Designing a minibinder against a GPW/gp25 family protein

The target is a GPW/gp25 family protein from Pseudomonadota.

Target sequence: MTTPITYTNITSAHWQPALGTPGDVVTGLRDIDQAIRIILTTPLGADPHRPEFGSRLFDYLDWPVNRVTPHLVRESVEAIRRWETRVTTEEVLVGIEAEHVTVRVRWRVADGVSQLTEVTYGRSTAA

Starting minibinder sequence: MSEEDMEFLEFIMKQVFKNNGGSEEEEEEFLEYIEAIAGESDDFEEIKEEYFKKLLELLRERNQ

Predicted starting complex, target first:
Amino acid sequence: MTTPITYTNITSAHWQPALGTPGDVVTGLRDIDQAIRIILTTPLGADPHRPEFGSRLFDYLDWPVNRVTPHLVRESVEAIRRWETRVTTEEVLVGIEAEHVTVRVRWRVADGVSQLTEVTYGRSTAA
Amino acid sequence: MSEEDMEFLEFIMKQVFKNNGGSEEEEEEFLEYIEAIAGESDDFEEIKEEYFKKLLELLRERNQ
């Protein structure tokens, strides 16, 4: 197998999430990866304790392809900065296809190596 | 407005240009614009919305 192993894949053998997890550093990065995914996939208002938690990406997913990218970039960067303060976002790349939007975030903690989180959304397009 | 706030606006601008195409010259012009409006306002949320509106106008003029 030649597929590179990312930090998010290292804990694939993790089977006891409530009890002692192997690789505390890897688990910490996995928790951050999960938090970023939750931030980007949670519409504002979905958490009744924190109605501002999440992102406004969903407001733009059906916008015209030629106009949507700046909004997706801004909303991703702002949401992560607001709700996941442990990371420095290094790069956000948006891929737009007829029925899918992909947001790729490259991030790191303080002195750590870069990590990649990718989220894919469906688009409802009539064109 | 703080140095942290300026770095954040610059970062967003760079990510938008990376995704939509932009030159280093356009980035430098936009940075000068941000600095000018930052000196005239004390409300970072207002500055953020003004700069993003201007960024969108720039991209529309190029991409139609």

All structures and binding effects here are computed, and would need confirming by experiment.

1. What happens with the double mutation E49F/F52E? It is predicted to impair binding severely. In the starting design's third helix, Glu49 forms a salt bridge with the target's Arg74, while Phe52 rests against target residues Pro70, His71 and Arg74. The variant has no reliable modelled pose, so its contacts are unknown. Removing an ion pair and putting a charge where a ring was could both be costly, but their effects cannot be separated. The starting design remains the incumbent, the best design so far.

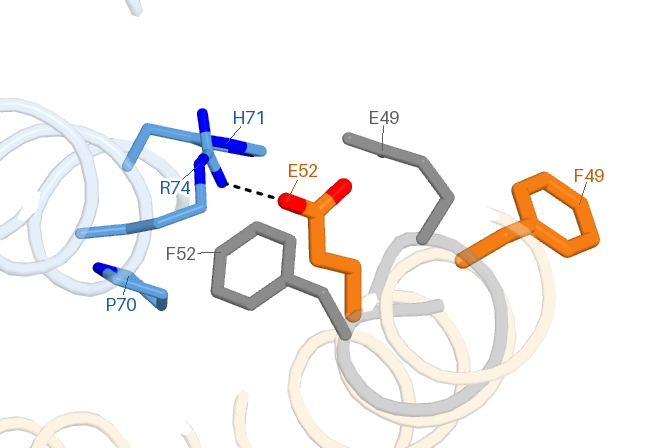
E49F/F52E beside target Pro70, His71 and Arg74, with old side chains in gray, new ones in orange and target residues in blue. These views use one predicted model apiece and draw its polar contacts as dashes; only those that persist from model to model count as bonds in the text.

2. How does F8K/N19V, in the binder's first helix, fare? Predicted binding is greatly impaired, and the pair is dropped. The binder's Phe8 lies against target Val77, Glu78 and Arg81. Its Asn19 touches target Thr69, Val73 and Leu93 and hydrogen bonds to the backbone of Val92 and Val94, on a target strand. Lysine lacks a broad nonpolar face, and valine's side chain cannot hydrogen bond. Either could explain why the variant finds no dependable placement.

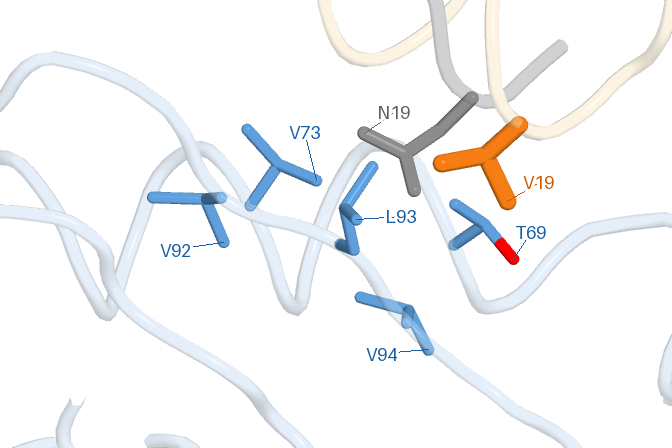
N19V with target Thr69, Val73, Val92, Leu93 and Val94.

3. What does F52M do? This mutation is predicted to impair binding, so the binder keeps Phe52. Methionine still reaches target Pro70 and Arg74 but loses His71. Nearby, the binder's Lys48 stops nestling against target Glu78, and the salt bridge from binder Glu49 to target Arg74 disappears. A flexible chain seems to cover this patch less well than a flat ring.

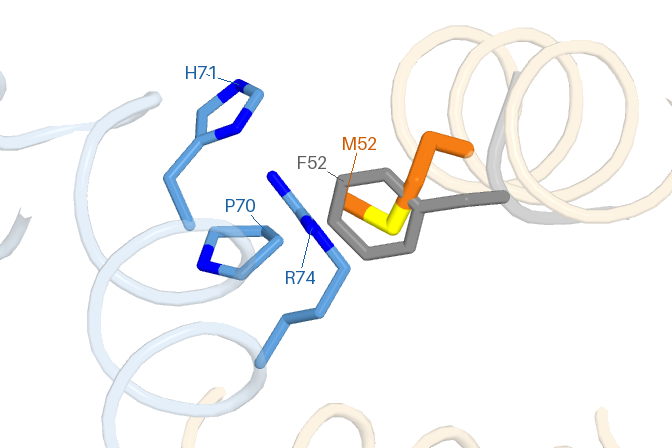
F52M with target Pro70, His71 and Arg74.

4. And L59A, farther along the third helix? Binding is again predicted to be impaired, and the incumbent stands. The binder's Leu59 leans on target Pro70, which alanine's methyl group only grazes. Proline offers a nonpolar ring, and covering it probably takes a side chain with more reach.

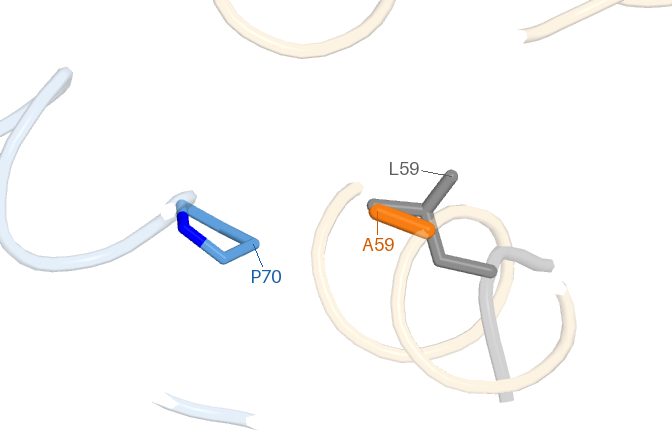
L59A with target Pro70.

5. How does the binder respond to F52P? The prediction is a large impairment of binding, and the mutation is discarded. No trustworthy complex emerges. Proline removes the aromatic ring that met target Pro70, His71 and Arg74. It also lacks the backbone hydrogen that a helix needs, so it may distort the binder's third helix as well.

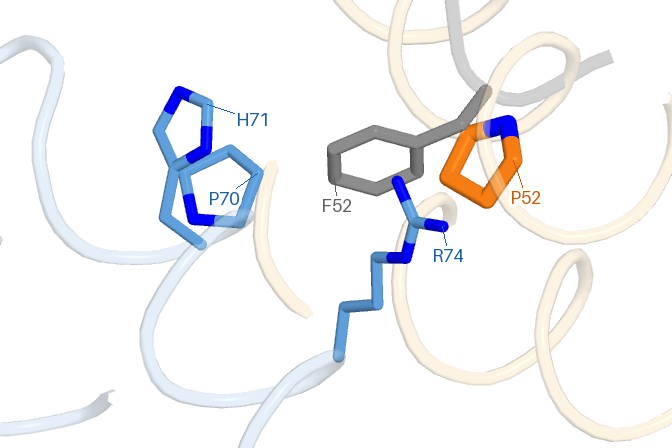
F52P laid onto the earlier design's pose, with target Pro70, His71 and Arg74.

6. What comes of V16L, in the first helix? Predicted binding is essentially unchanged, so the binder retains Val16. Both valine and leucine sit against target Pro70 and Val73. This nonpolar spot apparently has room for an extra carbon, but the larger side chain finds no new partner.

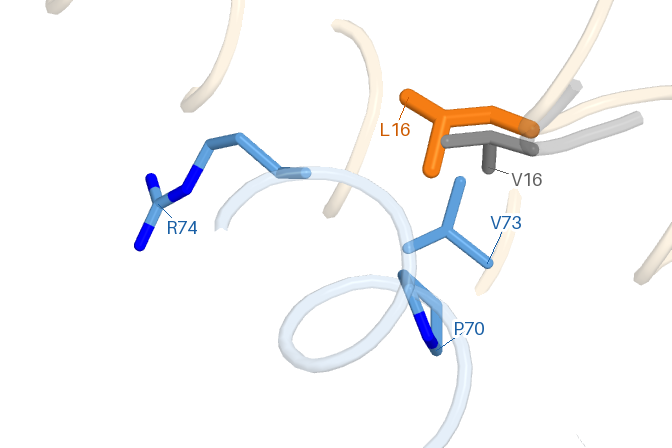
V16L with target Pro70, Val73 and Arg74.

7. What is the effect of N20E, near the end of that helix? It is predicted to improve binding, and the variant becomes the incumbent. The binder's Glu20 touches target Pro70 just as Asn20 did, while binder Lys48 loses its snug fit against target Glu78 but keeps the salt bridge. These contacts do not explain the gain. Glutamate's longer chain or greater liking for helices might contribute.

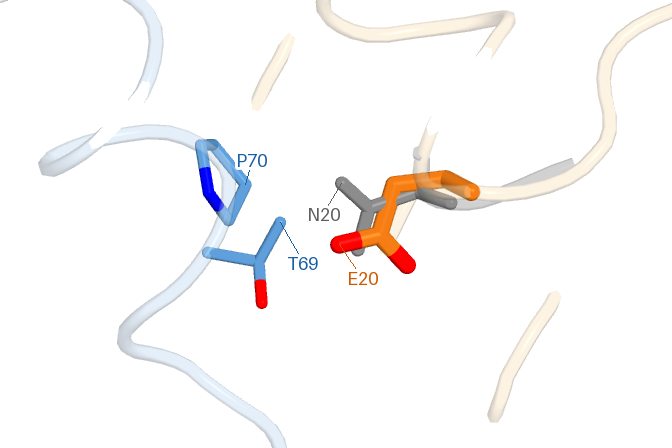
N20E with target Thr69 and Pro70.

8. How does F52L compare with the new incumbent? It is predicted to impair binding sharply and is not kept. The binder's Leu52 holds on to target Arg74 but loses Pro70 and His71. Leucine is about as hydrophobic as phenylalanine, so the result suggests that shape and reach matter here. Methionine, which still reached target Pro70, carried a smaller predicted penalty, although in the earlier design.

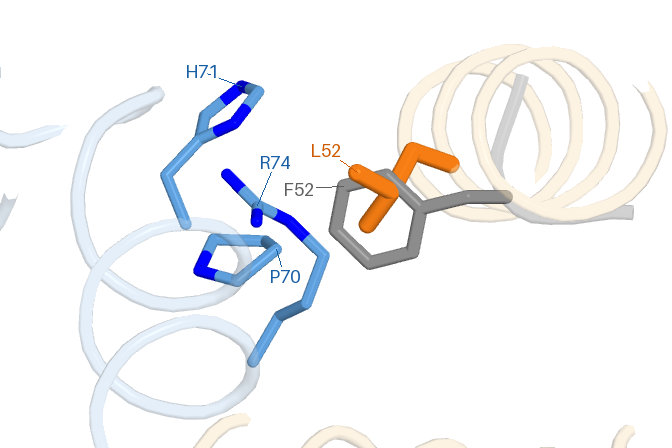
F52L with target Pro70, His71 and Arg74.

9. What about K18V, back in the first helix? It leaves predicted binding about where it was, and the lysine stays. The binder's Lys18 lies along target Glu91 and forms a salt bridge with it, whereas valine merely brushes target Glu91 and Leu93. The ion pair seems dispensable, perhaps because water competes well for exposed charges.

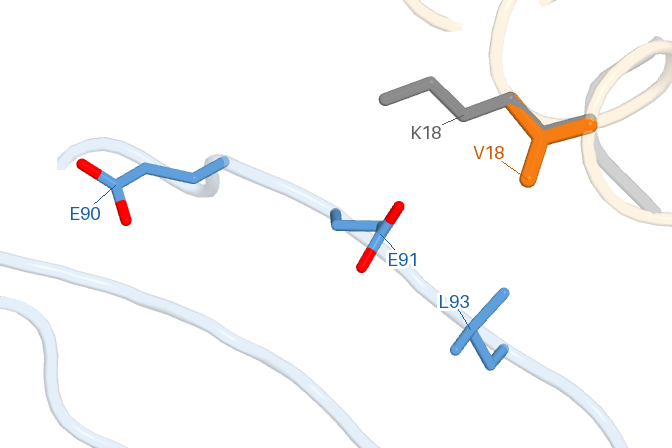
K18V with target Glu90, Glu91 and Leu93.

10. What follows from E20D? The shorter acid is predicted to impair binding, so Glu20 is carried forward. The binder's Asp20 keeps the contact with target Pro70 and adds one with Thr69, so touching more residues is no guarantee of a gain. Negative charge alone is evidently not enough. Aspartate and asparagine are both shorter and less suited to helices than glutamate, which could explain why both trail it.

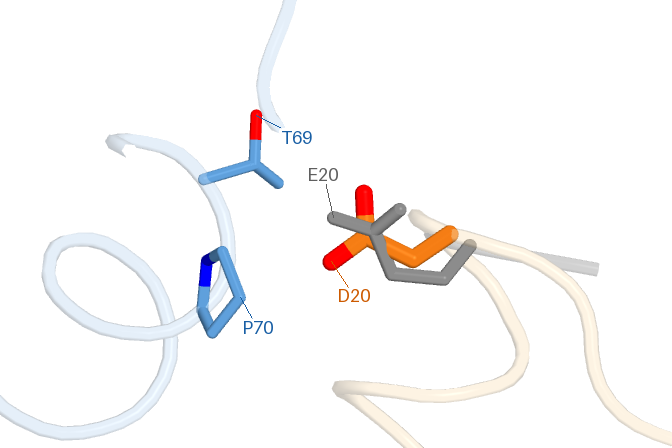
E20D with target Thr69 and Pro70.

11. Where does F11M leave the design? No appreciable change in binding is predicted, and the incumbent holds. In the binder's first helix, Phe11 spans target Val77, Thr89 and Glu90. Methionine gives up Val77, while a salt bridge appears between binder Asp5 and target Arg81. That bridge may offset the loss, or this position may simply depend less on a ring than binder position 52 does.

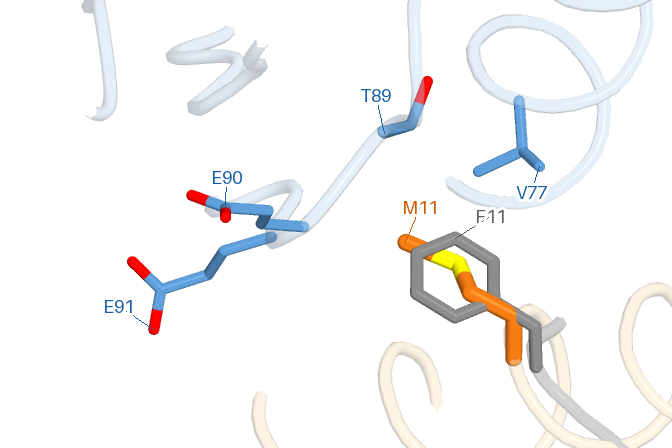
F11M with target Val77, Thr89, Glu90 and Glu91.

12. What do the mutations Q15H/N19W do together? They are predicted to impair binding drastically, and neither is kept. The binder's Gln15 rests against target Glu91 and hydrogen bonds to the backbone of Val92, while its Asn19 bonds to the backbone of target Val92 and Val94. With rings replacing both amides, the complex cannot be modelled reliably. Bulkier side chains probably cannot reproduce this bonding along the strand. Both trials that replace Asn19 fare badly, but each includes another mutation, so its own share is unknown.

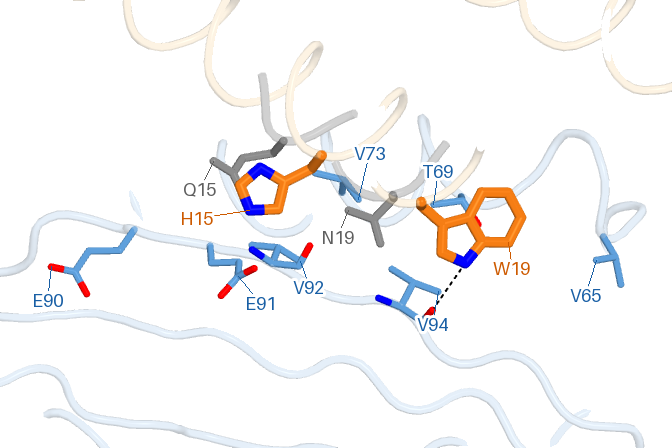
Q15H/N19W with target residues including Thr69, Val73, Glu91, Val92 and Val94.

13. How does F52W turn out? Predicted binding holds about level, and phenylalanine stays in place. The binder's Trp52 meets target Pro70, His71 and Arg74, exactly the partners of Phe52. Among the replacements tried here, only this aromatic one preserves both the full set of contacts and the predicted binding. The patch appears to want a flat ring, with no clear reward for a larger one.

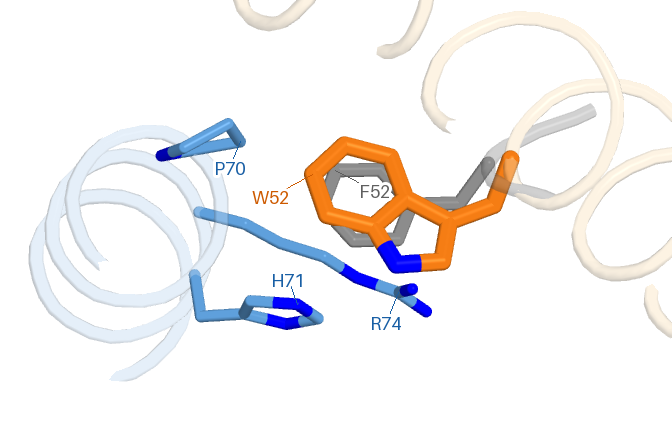
F52W with target Pro70, His71 and Arg74.

14. What does R60M bring, late in the third helix? It is predicted to impair binding and is set aside. The binder's Arg60 sits near Arg67 in a target loop, and methionine makes only glancing contact with that residue. Separating like charges might seem helpful, so the contacts leave this result unexplained. Arginine may serve the binder's own helix or its overall charge balance.

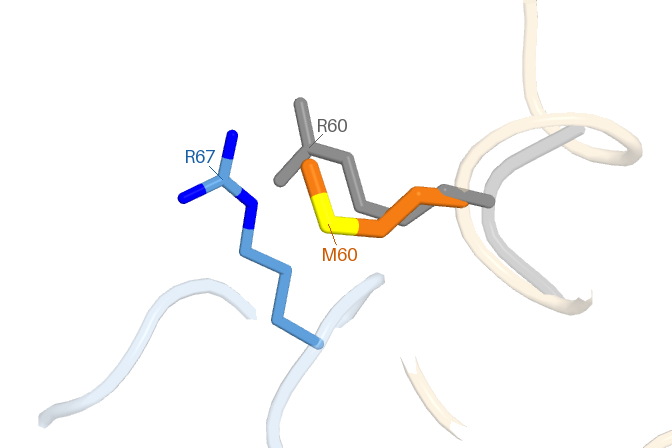
R60M with target Arg67.

15. What happens with K48R, earlier in the same helix? Binding is predicted to improve, making this variant the incumbent. The binder's Lys48 formed a salt bridge with target Glu78. Arginine keeps that bridge and also lies closely against Glu78, despite coming near the positive charge of target Arg74. Its broad guanidinium group may engage the carboxylate well enough to outweigh any repulsion.

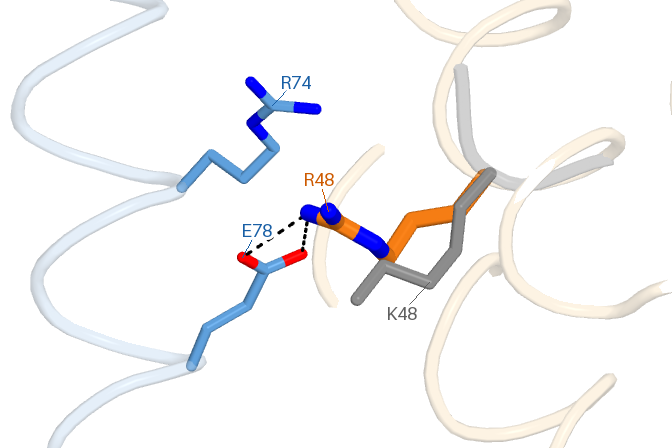
K48R with target Arg74 and Glu78.

16. How does K14R/N63Q fare? The pair is predicted to improve binding, and both mutations are carried forward. At position 14, in the binder's first helix, neither lysine nor arginine makes a lasting contact with the target. Nor does Asn63 at the end of the third helix, but Gln63 hydrogen bonds to target Asn66, including its backbone. Glutamine's extra carbon plausibly brings the amide within reach of this loop. Still, neither mutation is tested alone, so the gain belongs to the pair.

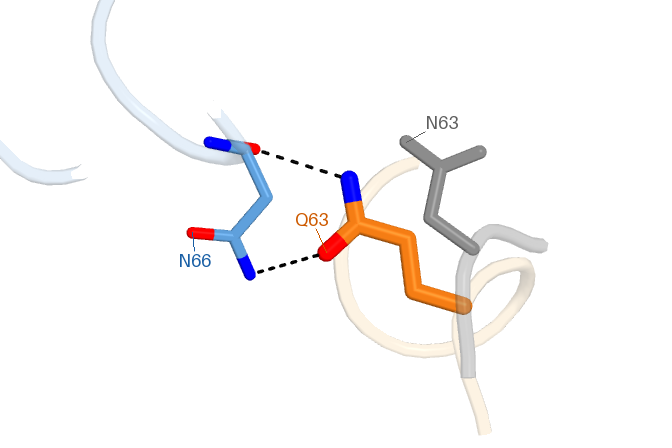
N63Q with target Asn66.

The best design overall carries K14R/N20E/K48R/N63Q. It is predicted to bind far better than the starting design, and its interface is modelled with confidence.

Final sequence: MSEEDMEFLEFIMRQVFKNEGGSEEEEEEFLEYIEAIAGESDDFEEIREEYFKKLLELLRERQQ

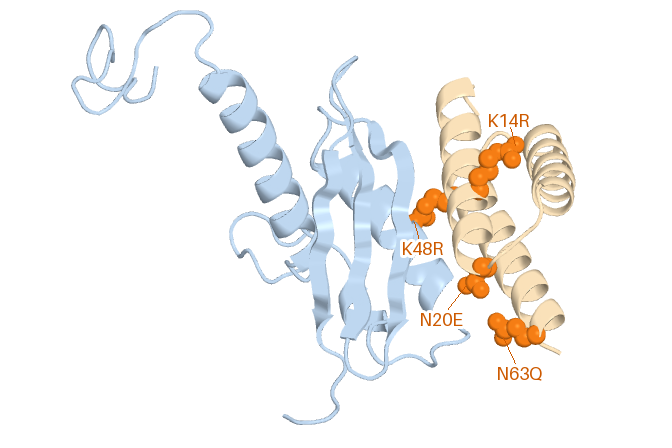
The whole final complex, with the target in pale blue, the binder in pale orange and side chains that differ from the start as orange spheres.

So what does this target want from a binder? The predictions favor nonpolar cover along the target helix from Pro70 to Arg81. Binder position 52 needs an aromatic ring, phenylalanine or tryptophan, across target Pro70, His71 and Arg74. Binder Leu56, Leu59 and either valine or leucine at 16 surround target Pro70, while binder Phe8 and Ile12 cover the stretch around target Val77. Of these, positions 12 and 56 are never varied, and position 8 changes only in a pair.

Around that core, the predictions favor keeping the amides of binder Gln15 and Asn19 against the target's strand backbone, though the evidence comes from double mutations. They also favor glutamate at binder position 20, arginine at 48 facing target Glu78, the existing Arg60, and Arg14 together with Gln63, which reaches target Asn66. Binder positions 11 and 18 are more forgiving, accepting methionine and valine respectively.

The changes to avoid in the binder, by these predictions, are nonaromatic residues at 52, alanine at 59, the shorter asparagine or aspartate at 20, methionine at 60, and combinations that remove the amides bonded to the target's strand.